Researcher: The target is a RelE family protein, with this sequence: MGEYDVLLGDDAREFLDVADGKTERICRETLGYLAENPYPGRGRGDTERLPIDGRRDRYRMHISRTYTAIYTVLEDEAEVRVLEIVPIDEAHKRYGF

The starting minibinder is: MSAAERFIAALRRNPGELERLGREFVEEVRRDPGAFSDEDVEEAIRAMYRVAKARRSRRLFERAREFKRAIYAATGVGQPI

Modeller: Every structure and binding verdict here is a prediction from a modelled interface, not a measurement.

Researcher: Would ordering Y72→H give me a better binder than I have now?

Modeller: No, a worse one is predicted. Binder Y72, in helix 4, rests against target L7 and E79 and hydrogen-bonds to E79. Histidine may be too short to do both jobs, though this mutant cannot be placed reliably. The starting design remains the baseline.

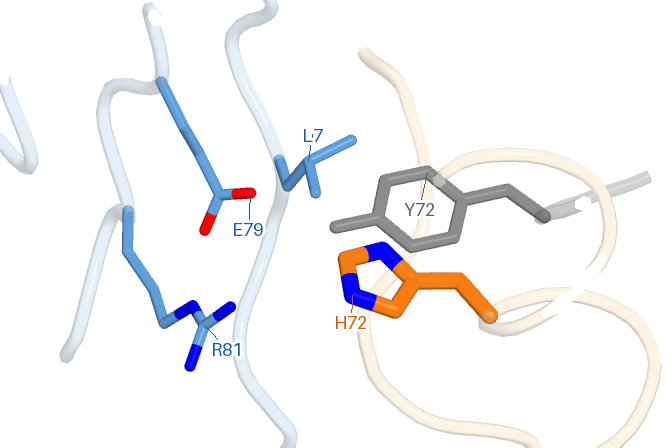
Y72→H near target L7, E79 and R81, with the old side chain gray, the new one orange and target residues blue. Dashes in these pictures mark polar contacts in a single prediction; some don't hold up in repeat predictions, and the text doesn't count them.

Researcher: Suppose someone swaps in R69→Q and P80→Y. Is that an upgrade?

Modeller: No, a predicted downgrade. Binder R69 in helix 4 forms a salt bridge with target D5, which neutral glutamine cannot keep. P80, in the binder's tail loop, only grazes target V6, L7, L8 and R28. The mutant's bound position is uncertain, and either swap could be responsible.

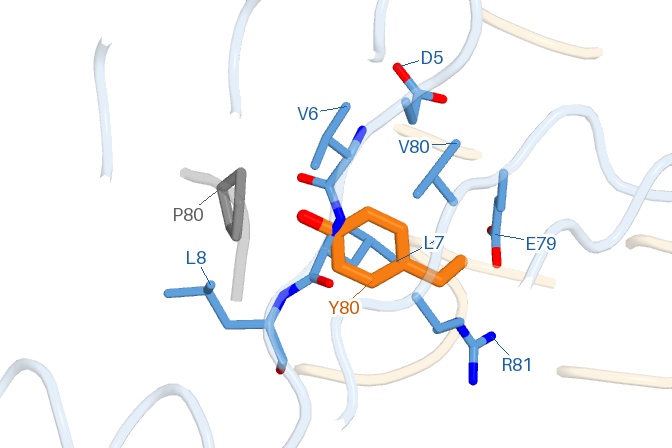
P80→Y laid onto the baseline pose, near target V6, L7 and L8.

Researcher: Do D38→K and I81→L weaken or strengthen the grip?

Modeller: They greatly strengthen the predicted grip, and both enter the baseline. Binder position 38, in helix 3, has no lasting contact either way. At the binder's tip, L81 keeps the backbone hydrogen bond to target V6 and the hydrophobic contacts with V6, L8 and L31. It trades a backbone hydrogen bond to target R28 for packing against it. Leucine may fit this patch better, but neither swap is tested alone.

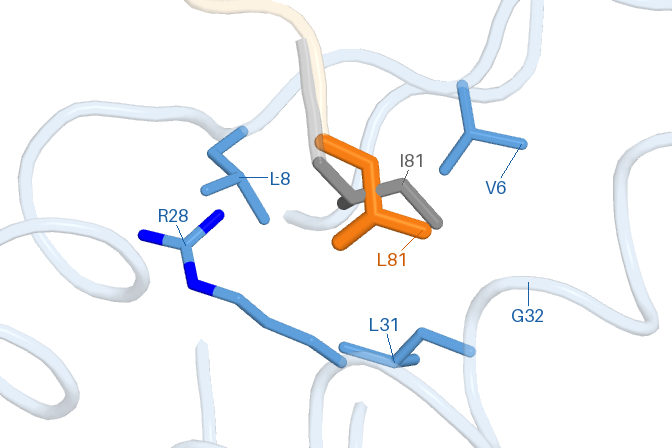
I81→L among target V6, L8, R28 and L31.

Researcher: Is complex formation favoured or disfavoured by K53→F with Q79→W?

Modeller: Strongly disfavoured, as modelled. Binder K53 in helix 3 pairs with target D76, and phenylalanine removes the necessary charge. Q79 in the binder's tail bonds backbone to backbone with target L8 and lies against L8 and R13. No dependable pose shows where the new rings go.

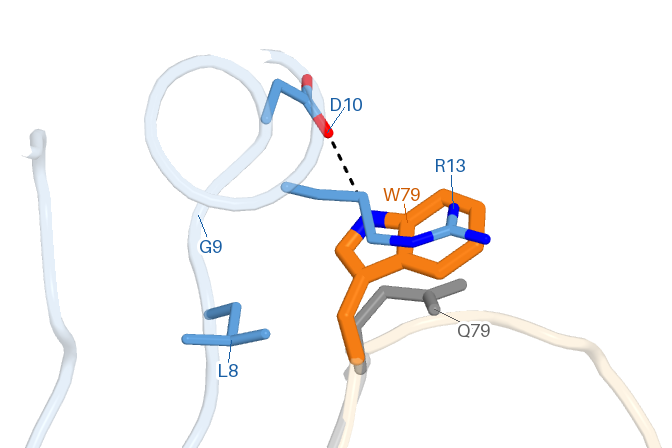
Q79→W near target L8, D10 and R13.

Researcher: Quick check on K53→Q alone: gain, loss or wash?

Modeller: A predicted loss. The salt bridge to target D76 gives way to a hydrogen bond with its backbone, and binder K68 stops packing against target E79. A neutral polar contact appears to be a poor substitute for the charge pair.

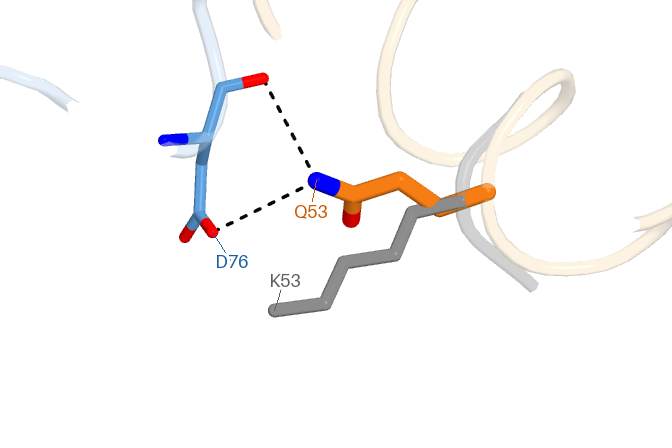
K53→Q beside target D76.

Researcher: What happens when the binder carries K53→N and Q79→W?

Modeller: Binding is expected to deteriorate. Binder N53 also trades the salt bridge for a bond to target D76's backbone, while W79 retains the contacts with target L8 and R13. That suggests the missing lysine is the cost, without clearing tryptophan.

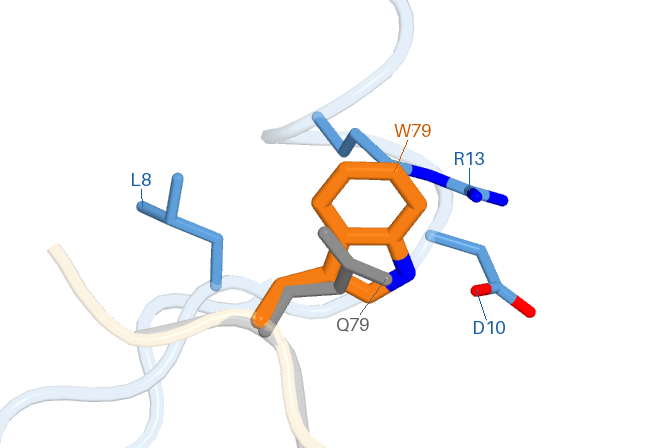
Q79→W beside target L8, D10 and R13.

Researcher: Would R65→L with Y72→D give me a better binder?

Modeller: No, a much worse one by prediction. Binder R65 in helix 4 bridges to target D5 and bonds to target G2's backbone, and leucine's side chain can do neither. Aspartate at binder position 72 removes the ring covering target L7 and may be repelled by target E79. This is inference, since the mutant has no trustworthy placement.

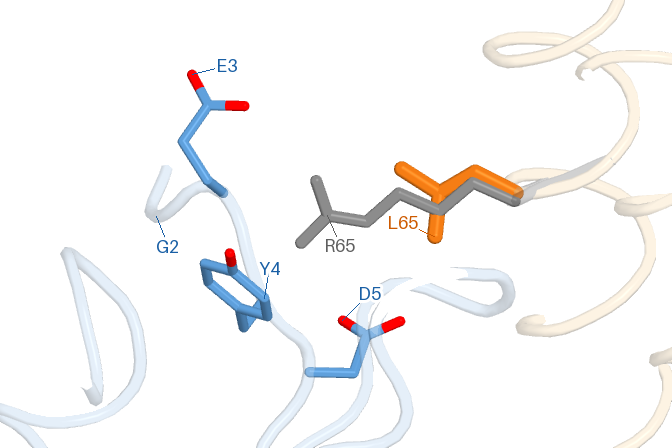
R65→L laid onto the baseline pose, near target G2, E3, Y4 and D5.

Researcher: Suppose I swap in E42→D and K68→R. An upgrade?

Modeller: No, a large computed downgrade. Binder E42 in helix 3 pairs with target R81. Binder K68 in helix 4 bridges target D5 and E79 and bonds to E77's backbone. Both swaps preserve charge, so reach or shape may matter, but the pose is too uncertain to say how.

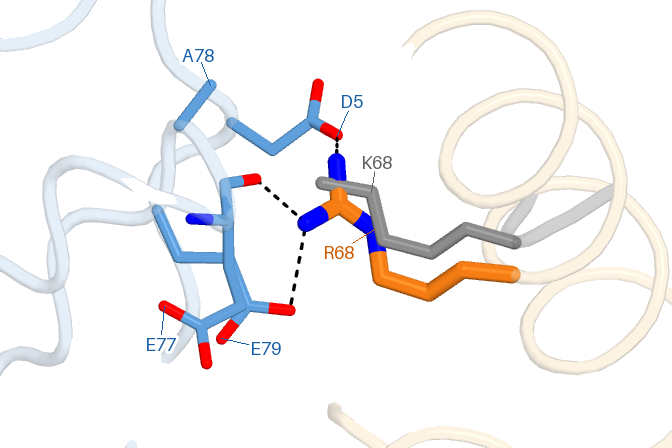
K68→R near target D5, E77, A78 and E79.

Researcher: Y49→F with K68→M: gain, loss or wash?

Modeller: A predicted wash, so the baseline stays. Binder F49 in helix 3 leans on target E77 as tyrosine does. Binder M68 touches target D5 and E79 but gives up lysine's salt bridges and hydrogen bond. Binder F61 gains contact with target A78.

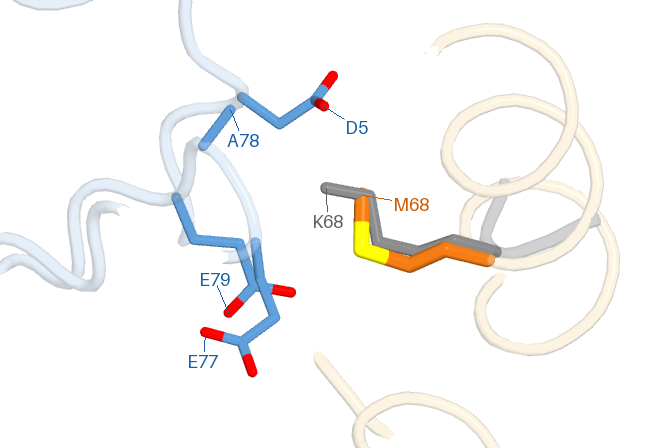
K68→M near target D5, E77, A78 and E79.

Researcher: What happens with Y49→F alone?

Modeller: Predicted binding improves, and F49 joins the baseline. The ring still meets target E77 without its hydroxyl, while binder F61 and R65 now reach target A78, perhaps because the helices settle differently. Binder K68 shifts its packing from target E79 to D5. The comparison also implies that K68→M cancels this benefit in the previous mutant.

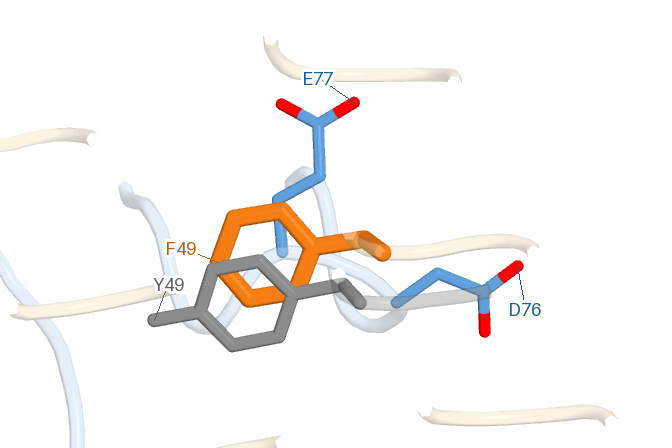
Y49→F beside target D76 and E77.

Researcher: Would ordering E42→W with F49→Y get me a better binder?

Modeller: No, a far worse one is predicted. Binder W42 lies against target R81 without the salt bridge. Restoring Y49 reverses a helpful swap, and binder F61 and R65 lose touch with target A78. A salt bridge gained between binder R46 and target E77 evidently does not compensate.

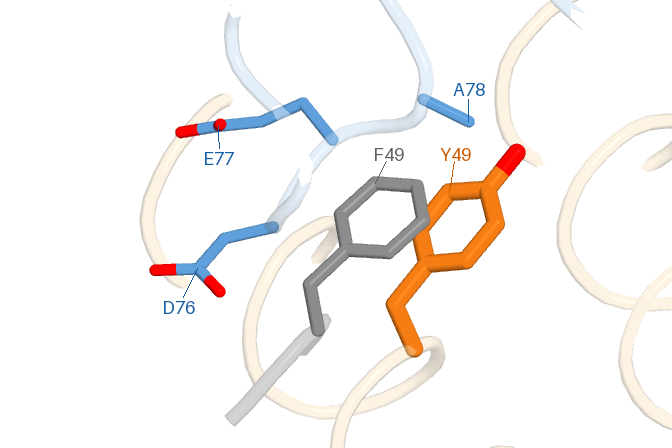
F49→Y beside target D76, E77 and A78.

Researcher: Would swapping in K53→R and Q79→L be an upgrade?

Modeller: No, a steep predicted downgrade. Binder R53 stays positive but leaves target D76 for the backbone of E75, so charge alone seems insufficient. Binder L79 keeps the backbone bond to target L8 but loses glutamine's hydrogen bond and packing with target R13. Either loss could matter.

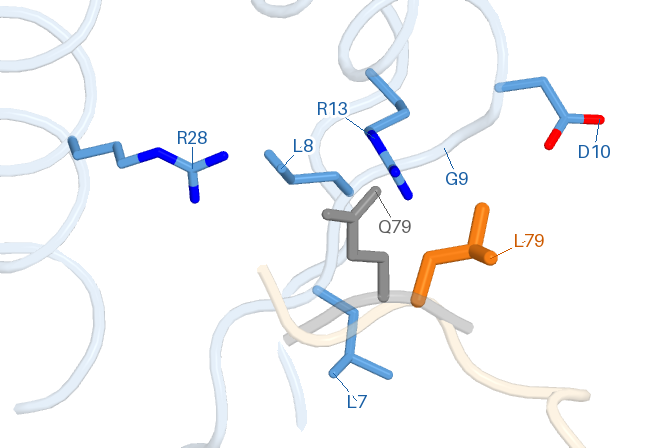
Q79→L near target L8, D10, R13 and R28.

Researcher: Do V77→T and L81→V weaken or strengthen the grip?

Modeller: They weaken the modelled grip. In the binder's tail, T77 just brushes target D10, whereas valine has no stable partner. Binder V81 keeps leucine's packing partners, though its shorter side chain may fill the patch less well. Binder Y72 also moves its hydrogen bond from target E79 to target R81, so the cause is unclear.

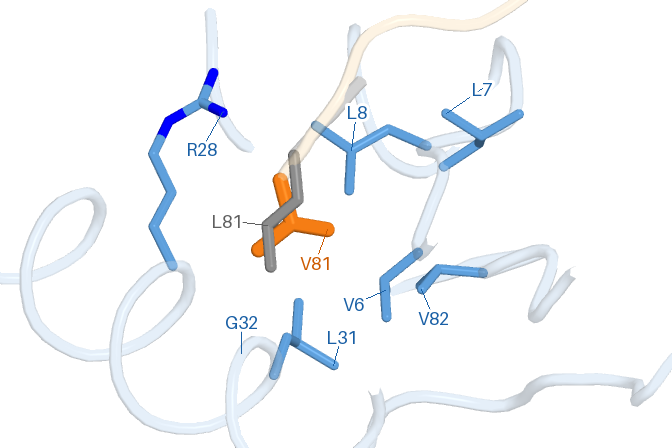
L81→V among target V6, L8, R28 and L31.

Researcher: Do E42→Y and E62→F favour or disfavour complex formation?

Modeller: They are predicted to disfavour it strongly. Binder Y42 replaces the salt bridge to target R81 with packing, while position 62 in helix 4 makes no consistent contact before or after. Packing between binder K53 and target D76 disappears, as does that between binder R65 and target A78. These changes do not clearly explain so large a drop.

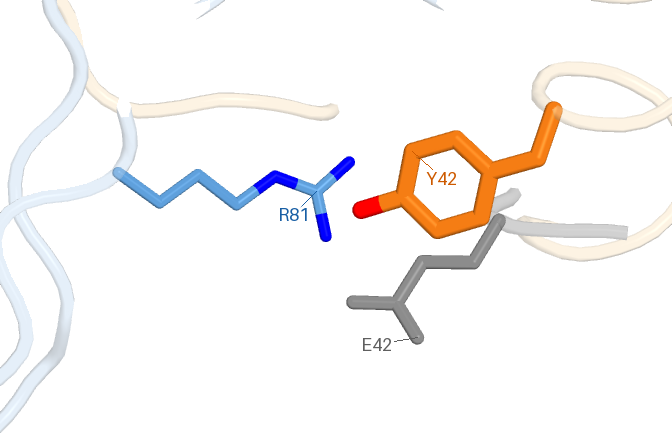
E42→Y beside target R81.

Researcher: Quick check on I45→R with R65→Y: gain, loss or wash?

Modeller: A large predicted loss. Binder I45 in helix 3 only skims target E77, but binder R65 engages target G2, D5 and A78. Tyrosine cannot supply its salt bridge to D5, a plausible cost. Without a reliable pose, the part played by R45 is unknown.

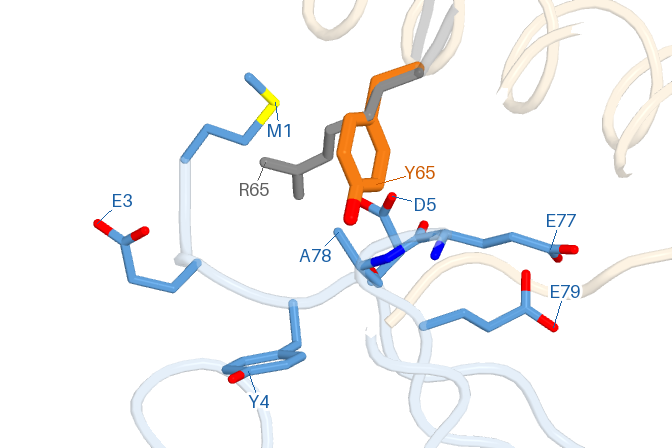
R65→Y laid onto the baseline pose, near target D5, E77, A78 and E79.

Researcher: What happens when the binder carries E42→F and G78→L?

Modeller: Predicted binding improves greatly, and both swaps enter the baseline. Binder G78 in the tail hardly reaches target L7, whereas leucine nestles against target L7 and R81. Binder F42 trades its position's salt bridge for packing against that same arginine, and binder K38 now pairs with target D10. The other aromatics at position 42 also touch target R81 yet appear in much poorer mutants, so L78 may be the useful change, but no mutant isolates it.

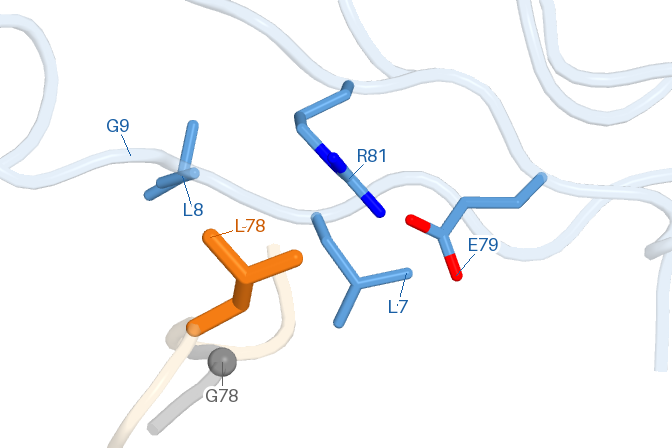
G78→L near target L7, E79 and R81.

Researcher: Which design ranks best overall?

Modeller: The one carrying D38→K, E42→F, Y49→F, G78→L and I81→L. It is predicted to bind far better than the start, with a confidently modelled interface.

Its sequence is: MSAAERFIAALRRNPGELERLGREFVEEVRRDPGAFSKEDVFEAIRAMFRVAKARRSRRLFERAREFKRAIYAATGVLQPL

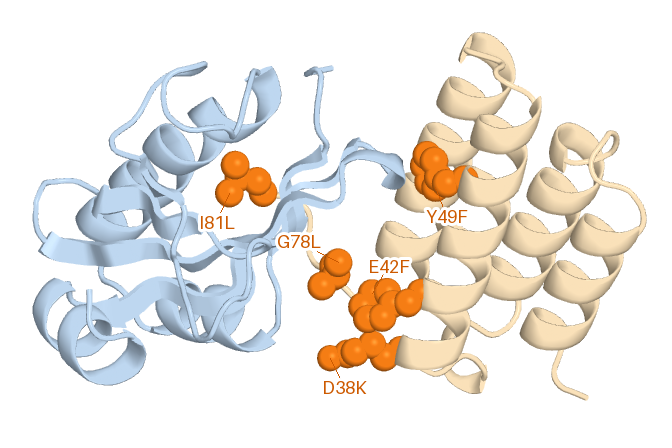
The final complex, with the target pale blue, the binder pale orange and side chains that differ from the start as orange spheres.

Researcher: What does this target want from a binder?

Modeller: The predictions favour positive side chains facing its acidic residues: binder K53 at target D76, binder R65 and R69 at target D5, and binder K68 between target D5 and E79. They also favour phenylalanine over tyrosine at binder position 49, against target E77, and tyrosine at 72, where it both covers target L7 and bonds to target E79.

In the best model, the binder's tail joins a target strand through backbone bonds from Q79 and L81 to target L8 and V6. Binder L78 and L81 cover nearby hydrophobic surface, while binder F42 meets target R81 and K38 meets target D10. Support for those four side chains comes only from paired swaps.

The predictions argue most directly against giving up binder K53, K68 or Y72. Mutants that replace binder R65, R69 or Q79 also fare poorly, though always alongside another swap, and preserving a residue's charge does not guarantee preserving its contact.